Designing a nanobody against bacterial ribonuclease P protein

The target is the protein component of bacterial ribonuclease P: MLPKAKRLNLSKDFKFVASGVKINTHNFKVMYKFKGEEEPLVGVAISKQNFKKAVDRNRAKRLCFEVLKKIYPSLKRGLNLVIMPRAQILQGSTDDLSLELGKINDIHKTD

The starting nanobody, numbered sequentially along its chain, is: DVQLVESGGGSVQAGGSLRLSCAASGRTLRRYVMAWFRQAPGKEREFVVAILPKLGITSYADSVKGRFTISVDNAKDTVYLQMNSLKPEDTAVYYCAAIDSLSHRLRRPDYWGLGTQVTVSS

Computed backbone of the complex, before any changes:
Amino acid sequence: MLPKAKRLNLSKDFKFVASGVKINTHNFKVMYKFKGEEEPLVGVAISKQNFKKAVDRNRAKRLCFEVLKKIYPSLKRGLNLVIMPRAQILQGSTDDLSLELGKINDIHKTD
Amino acid sequence: DVQLVESGGGSVQAGGSLRLSCAASGRTLRRYVMAWFRQAPGKEREFVVAILPKLGITSYADSVKGRFTISVDNAKDTVYLQMNSLKPEDTAVYYCAAIDSLSHRLRRPDYWGLGTQVTVSS
């Protein structure tokens, strides 16, 4: 489980991140903005339009944090990242979703 | 313009091992998700494994986890599939594939190799 210290406080930080770069991928809407050179901070925003049942929202949130845990070591310092899952992620695997977010070059450390 | 050439296929007894290679045209490993698929006689082509070489992130089909290992040699632009503890059910044509980062589906490759036959005898 990803520690709370690595999570964004969405009520305080969402507007800042949403003013940054926005990228659409097959399974996610991704928003990010850099601030300083501190450890990356990540968050998950669940749309009630995409997930009408509370059980599905909880499953989507858990899946998203598992994915973020997998990619976290590769994220650039200073990154503030929010992912918004689309409904279809409930049929996806953590590994496949991690590959998808891994392809976003600008948020990952360079080789 | 991506070219993928598989090799290393052959026949082996159940419980044996084979290593497949996929030689990729220049800089393919820097841009694409690399994958192996397989197709048994009379069946649809199925996903086996993928790797994002840049980050080392992998995804394995459940049927091969613990037995198959994907790896890359970036200096040689080559992807490997080490197949251990082979079963007759692993008999198939194995295809190397590349998935563009712009692709909307991770398991719908943009480029395919010609395939290499793997046969596992009882």

All the structures and effects described here are computer predictions, not measurements.

The first variant makes the change L52→F in the binder's CDR2, where the leucine rests against the target's G102. This is predicted to be harmful, and the starting design stays. No reliable bound arrangement emerges. A glycine lets a neighbour come close to the helix backbone, so the ring may simply be too bulky for that close fit.

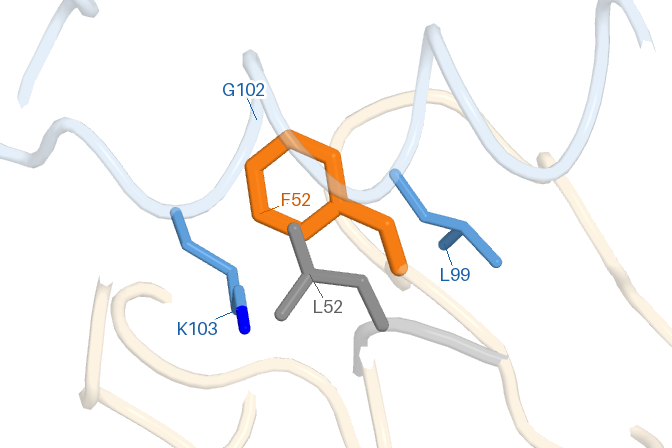
L52→F beside the target's L99, G102 and K103, with the old side chain in gray, the new one in orange and target residues in blue. Throughout, dashed lines are the polar contacts of just the one model drawn; some don't hold up in repeat predictions, and the text doesn't count them.

Next come K54→R in CDR2 and L102→T in CDR3. The lysine hydrogen-bonds to the target's N105, while the leucine has no stable partner. The modelled interaction gets stronger, and this becomes the best design so far. R54 keeps the bond to N105 and adds one to the backbone of the target's G102, while T102 lies against the target's T25 and K103. Arginine's branched tip can bridge several acceptors, which may help, but either change could be responsible.

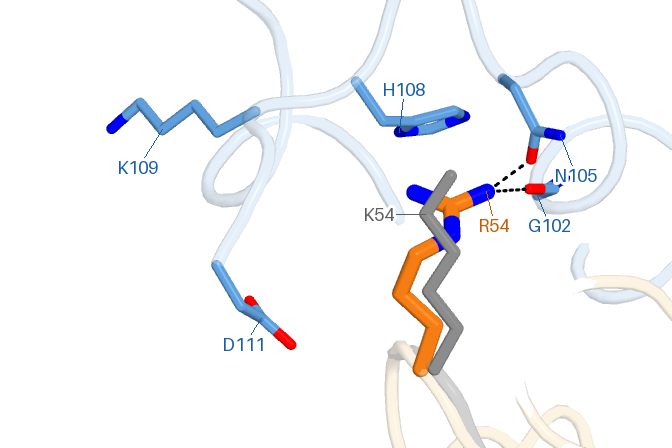
K54→R near the target's G102, N105 and H108.

R107→T replaces a CDR3 arginine that forms a salt bridge with the target's D96. The change is predicted to be harmful and is dropped. Threonine makes no lasting contact, and a backbone hydrogen bond between the binder's D100 and the target's K103 also disappears. The aspartate at target position 96 appears to favor a long, positive partner.

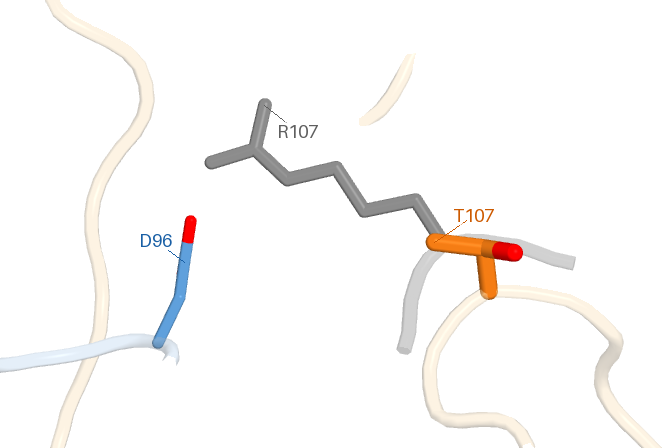
R107→T beside the target's D96.

R54→K is paired with T58→A, both in CDR2. The arginine bonds to the target's G102 and N105, whereas the threonine only grazes its D95. The modelled interaction weakens, so neither is kept. Lysine holds N105 and leans on the target's H108 but misses the G102 backbone, and some CDR3 contacts rearrange. Since alanine grazes D95 just as threonine did, the loss of arginine is the likelier cause.

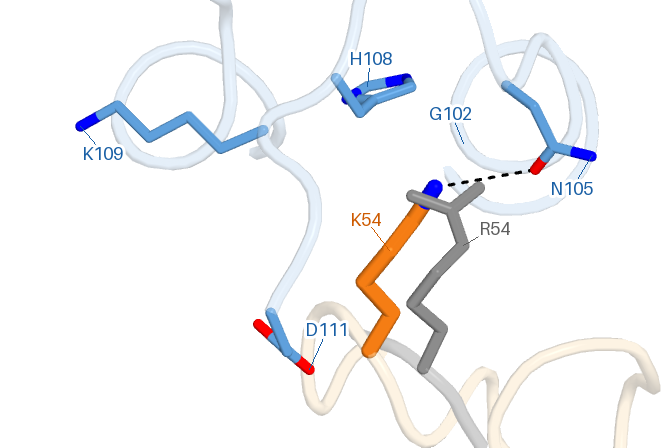
R54→K near the target's G102, N105 and H108.

In CDR3, S101→N alters a serine that now has no consistent contact, and R105→K alters an arginine lying against the target's H26. The pair is predicted to be harmless, but brings no gain and is not adopted. N101 brushes the target's K103, K105 leaves H26, and the binder's D100 loses its backbone bond to K103. These contacts may be dispensable here, or the two changes may offset each other.

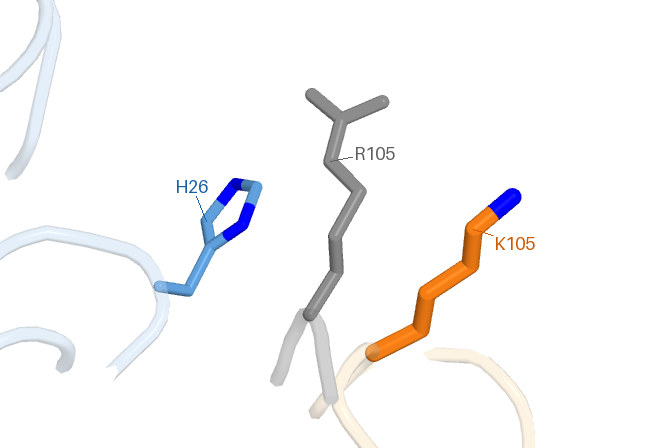
R105→K beside the target's H26.

Another variant combines I57→K in CDR2 with S103→E in CDR3. The isoleucine sits on the target's S98 and L99, and the serine is just within reach of its N24. The modelled interaction gets much weaker, and both changes are discarded. The binder has no dependable placement to inspect. A charge against the nonpolar L99 could be costly, though the glutamate may contribute too.

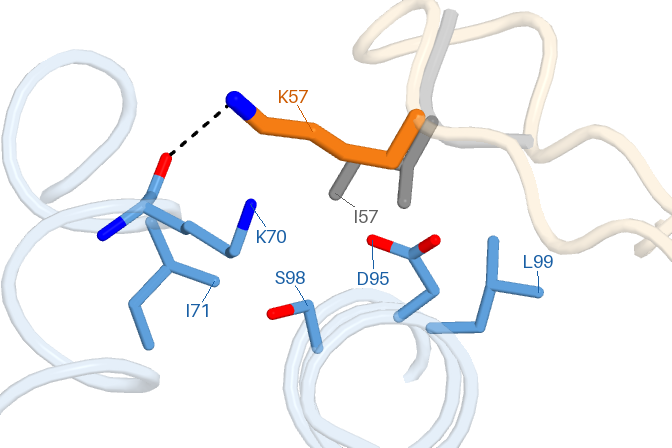
I57→K near the target's I71, S98 and L99.

S59→V changes a CDR2 serine that touches the target's D95 and hydrogen-bonds to its D96. With it comes L106→Y, at a CDR3 leucine resting on the target's D96 and L99. Together they are predicted to be harmful and are left behind. Valine touches both aspartates but has no hydroxyl to bond with. Tyrosine keeps the leucine's contacts and bonds to D96 itself, yet the binder's R107 salt bridge and D100 backbone bond are lost. One new hydrogen bond apparently does not repay the disturbed network.

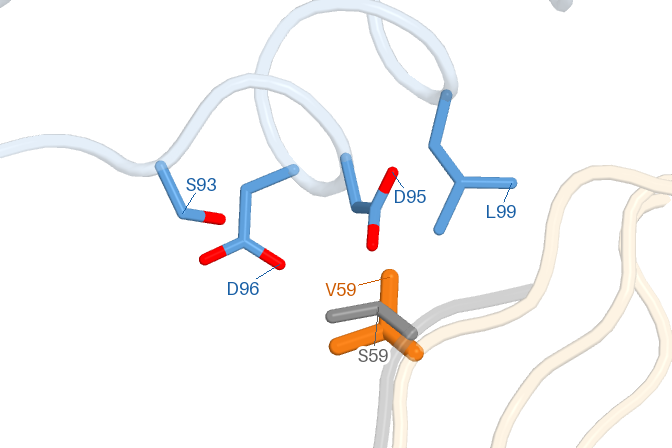
S59→V beside the target's D95 and D96.

R54→G, on its own, removes the side chain that bonds to the target's G102 and N105. This is predicted to be very harmful, and arginine stays. Glycine makes only a glancing contact with the target's D111. Elsewhere the binder's T58 and S103 gain backbone bonds, while its D100 and R105 lose their holds on the target. Position 54 clearly matters in the model, probably through its hydrogen bonds, although glycine may also loosen the loop.

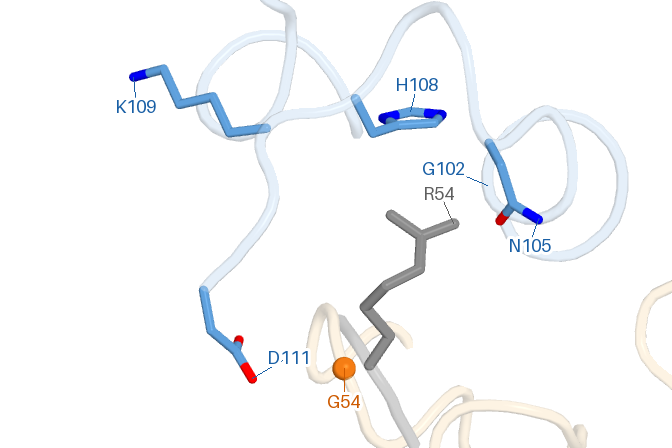
R54→G near the target's G102, N105 and D111.

The next variant joins R54→K to T102→N, altering the arginine at the target's G102 and N105 and the threonine against its T25 and K103. The modelled interaction is weaker, and the best design so far is unchanged. Lysine again bonds to N105 without the G102 backbone, and asparagine finds no regular partner. Both variants that restore lysine fare worse, which supports a preference for arginine without isolating it.

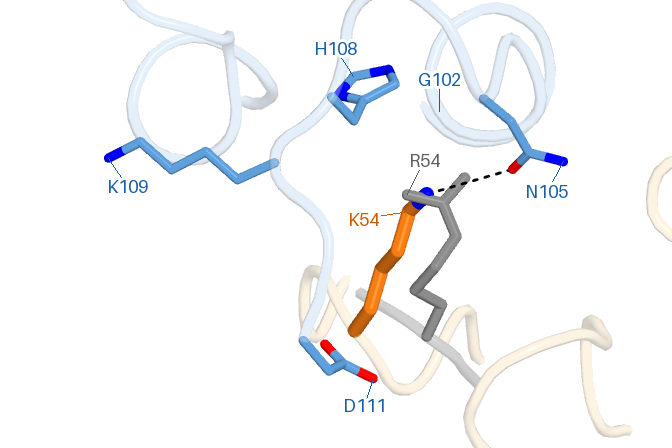
R54→K among the target's G102, N105 and H108.

R54→L and S59→N both alter CDR2 hydrogen-bond donors, the arginine serving the target's G102 and N105 and the serine serving its D96. The predicted interaction weakens sharply, and neither is retained. The complex is too uncertain for contacts to be read. Leucine cannot make arginine's bonds, and asparagine may fit poorly in serine's place, but their shares of the loss are unknown.

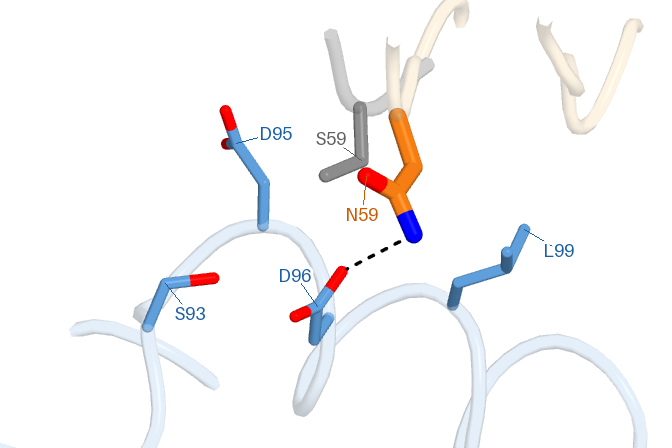
S59→N beside the target's D95 and D96.

L52→E and I57→L change the CDR2 residues that cover the target's G102 and its S98 and L99, respectively. The combination is predicted to be harmful and is set aside. Glutamate scarcely meets L99 and G102, and the new leucine keeps S98 but loses L99. Both changes thin the nonpolar cover of this helix, a plausible reason for the decline.

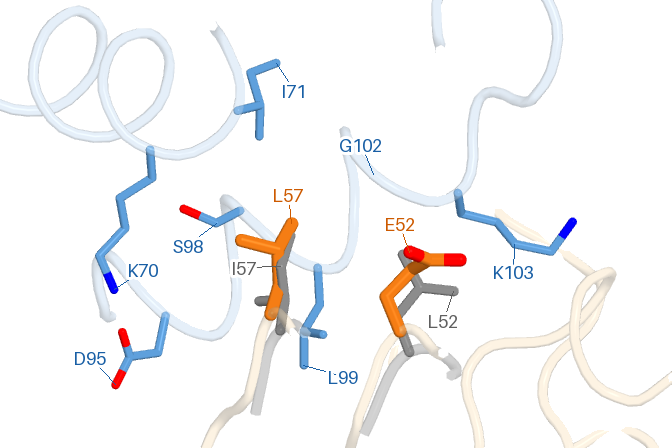
L52→E and I57→L along the target's S98, L99 and G102.

Also in CDR2, I51→V shortens a residue that only skims the target's L99, while S59→K replaces the serine at its D95 and D96. The modelled interaction becomes far weaker, so both are rejected. No trustworthy bound structure results. Lysine might seem a natural partner for aspartates, but it may be too long for this spot. An effect of valine on the loop's support cannot be excluded.

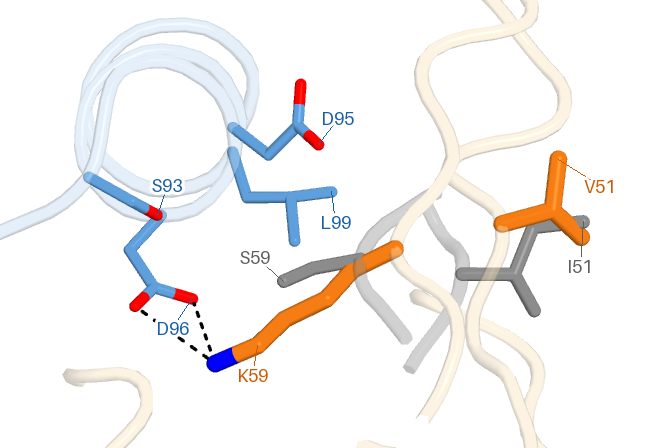
S59→K and I51→V near the target's D95, D96 and L99.

I57→W is a single change to the isoleucine on the target's S98 and L99. It is predicted to be helpful and enters the best design so far. Tryptophan gives up L99 but spreads across the target's I71, S74, S98, G102 and H108, while the binder's L55 leaves S74. The broad ring spans two target helices, and covering that larger surface probably explains the gain.

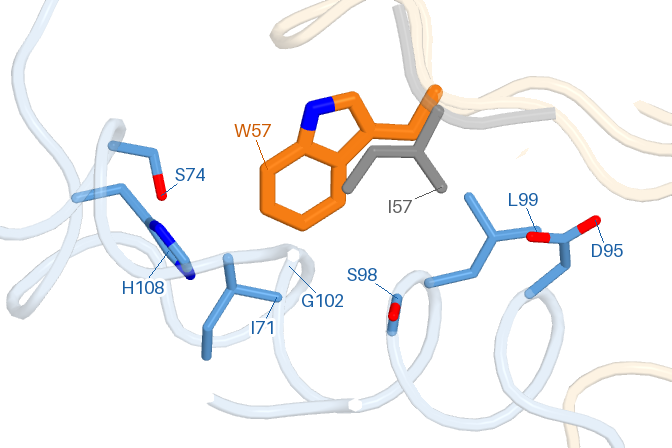
I57→W among the target's I71, S74, S98, G102 and H108.

On this new background, V33→I in CDR1 is combined with T102→L in CDR3. The valine touches the target's K103, and the threonine by now has no persistent contact. The modelled interaction gets stronger, and both are carried forward. I33 reaches the target's L99 as well as K103. L102 nestles against the target's T25 and K103 and makes a backbone-to-backbone bond with its H26. The target's K103 also gains a bond to the backbone of the binder's R31 and a salt bridge with the binder's D100.

This suits lysine's chemistry, with nonpolar groups along its stem and polar partners at its tip, though neither change can take sole credit. Leucine at 102 is also the starting residue, which then had no stable partner, so its contacts seem to depend on the surrounding design.

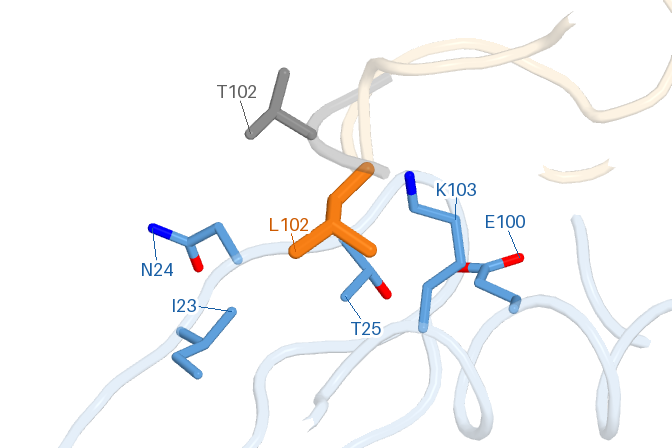
T102→L near the target's T25 and K103, with the old binder laid onto the new pose.

W57→I and D100→L follow. The CDR2 tryptophan spans the patch between the target's I71 and H108, and the CDR3 aspartate holds the target's K103 by a salt bridge and a backbone bond. These changes are predicted to be strongly harmful and are not kept. Isoleucine retreats to S98 and L99, L100 hardly reaches K103, and the binder's L102 loses its bond to the target's H26. Undoing the tryptophan's gain probably explains part of the drop, and removing the charge pair may add to it.

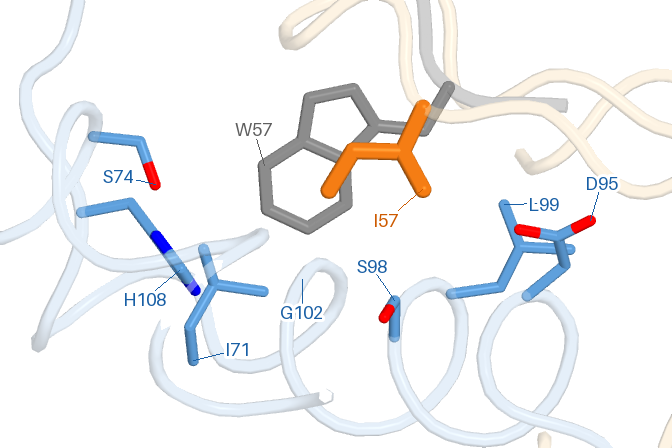
W57→I near the target's I71, S74, S98, L99 and H108.

L52→Q alters the CDR2 leucine, which now lies on both G102 and K103 of the target, and S103→G alters a CDR3 serine in faint contact with the target's T25 and H26. The modelled interaction gets much weaker, and the pair is dropped. Glutamine only brushes the helix, while glycine keeps the serine's faint contacts. Lost nonpolar packing at 52 is a likely cause, although a more flexible CDR3 could also matter.

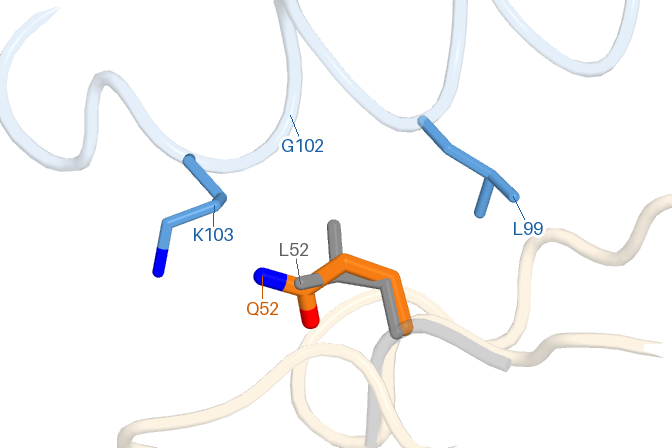
L52→Q beside the target's L99, G102 and K103.

L52→I is tried with R54→Y. The leucine covers the target's G102 and K103, and the arginine at this stage rests against its N105. The variant is predicted to be harmful and is not adopted. Isoleucine shifts to L99 and G102, leaving K103, and tyrosine has no steady partner. Leucine's particular shape, arginine's reach, or both may be what is missed.

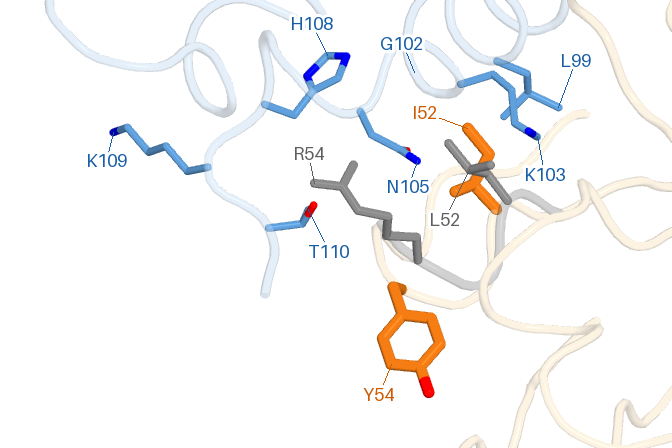
L52→I and R54→Y near the target's L99, G102, K103 and N105.

The best design overall carries V33→I, K54→R and I57→W, with position 102 back at leucine. Its modelled interaction is far stronger than that of the start, and its interface is predicted with confidence.

Its sequence is: DVQLVESGGGSVQAGGSLRLSCAASGRTLRRYIMAWFRQAPGKEREFVVAILPRLGWTSYADSVKGRFTISVDNAKDTVYLQMNSLKPEDTAVYYCAAIDSLSHRLRRPDYWGLGTQVTVSS

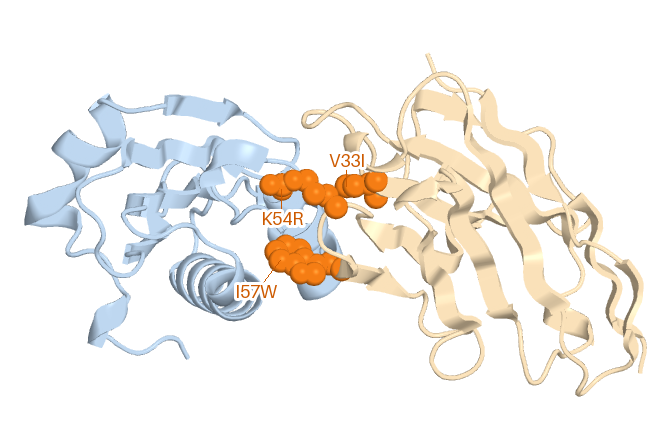
The whole final complex, with the target in pale blue, the binder in pale orange and the side chains that differ from the start as orange spheres.

The predictions favor a binder that covers the target's helix from D95 to N105 and extends onto the surfaces beside it. On the binder, they favor a broad aromatic at 57 to reach the target's I71, S74 and H108, leucine at 52 over G102, and arginine at 54 near N105. The target's K103 is best served by nonpolar residues at binder positions 33 and 102 together with aspartate at 100. At the acidic end of the helix, the preferred arrangement is a small serine at 59, leucine at 106 and arginine at 107 around the target's D96.

The clearest things to avoid, each predicted to be harmful alone, are phenylalanine at 52, glycine at 54 and threonine at 107. Paired changes also argue, less firmly, against polar residues at 52, lysine at 57, larger side chains at 59 and loss of the negative charge at 100.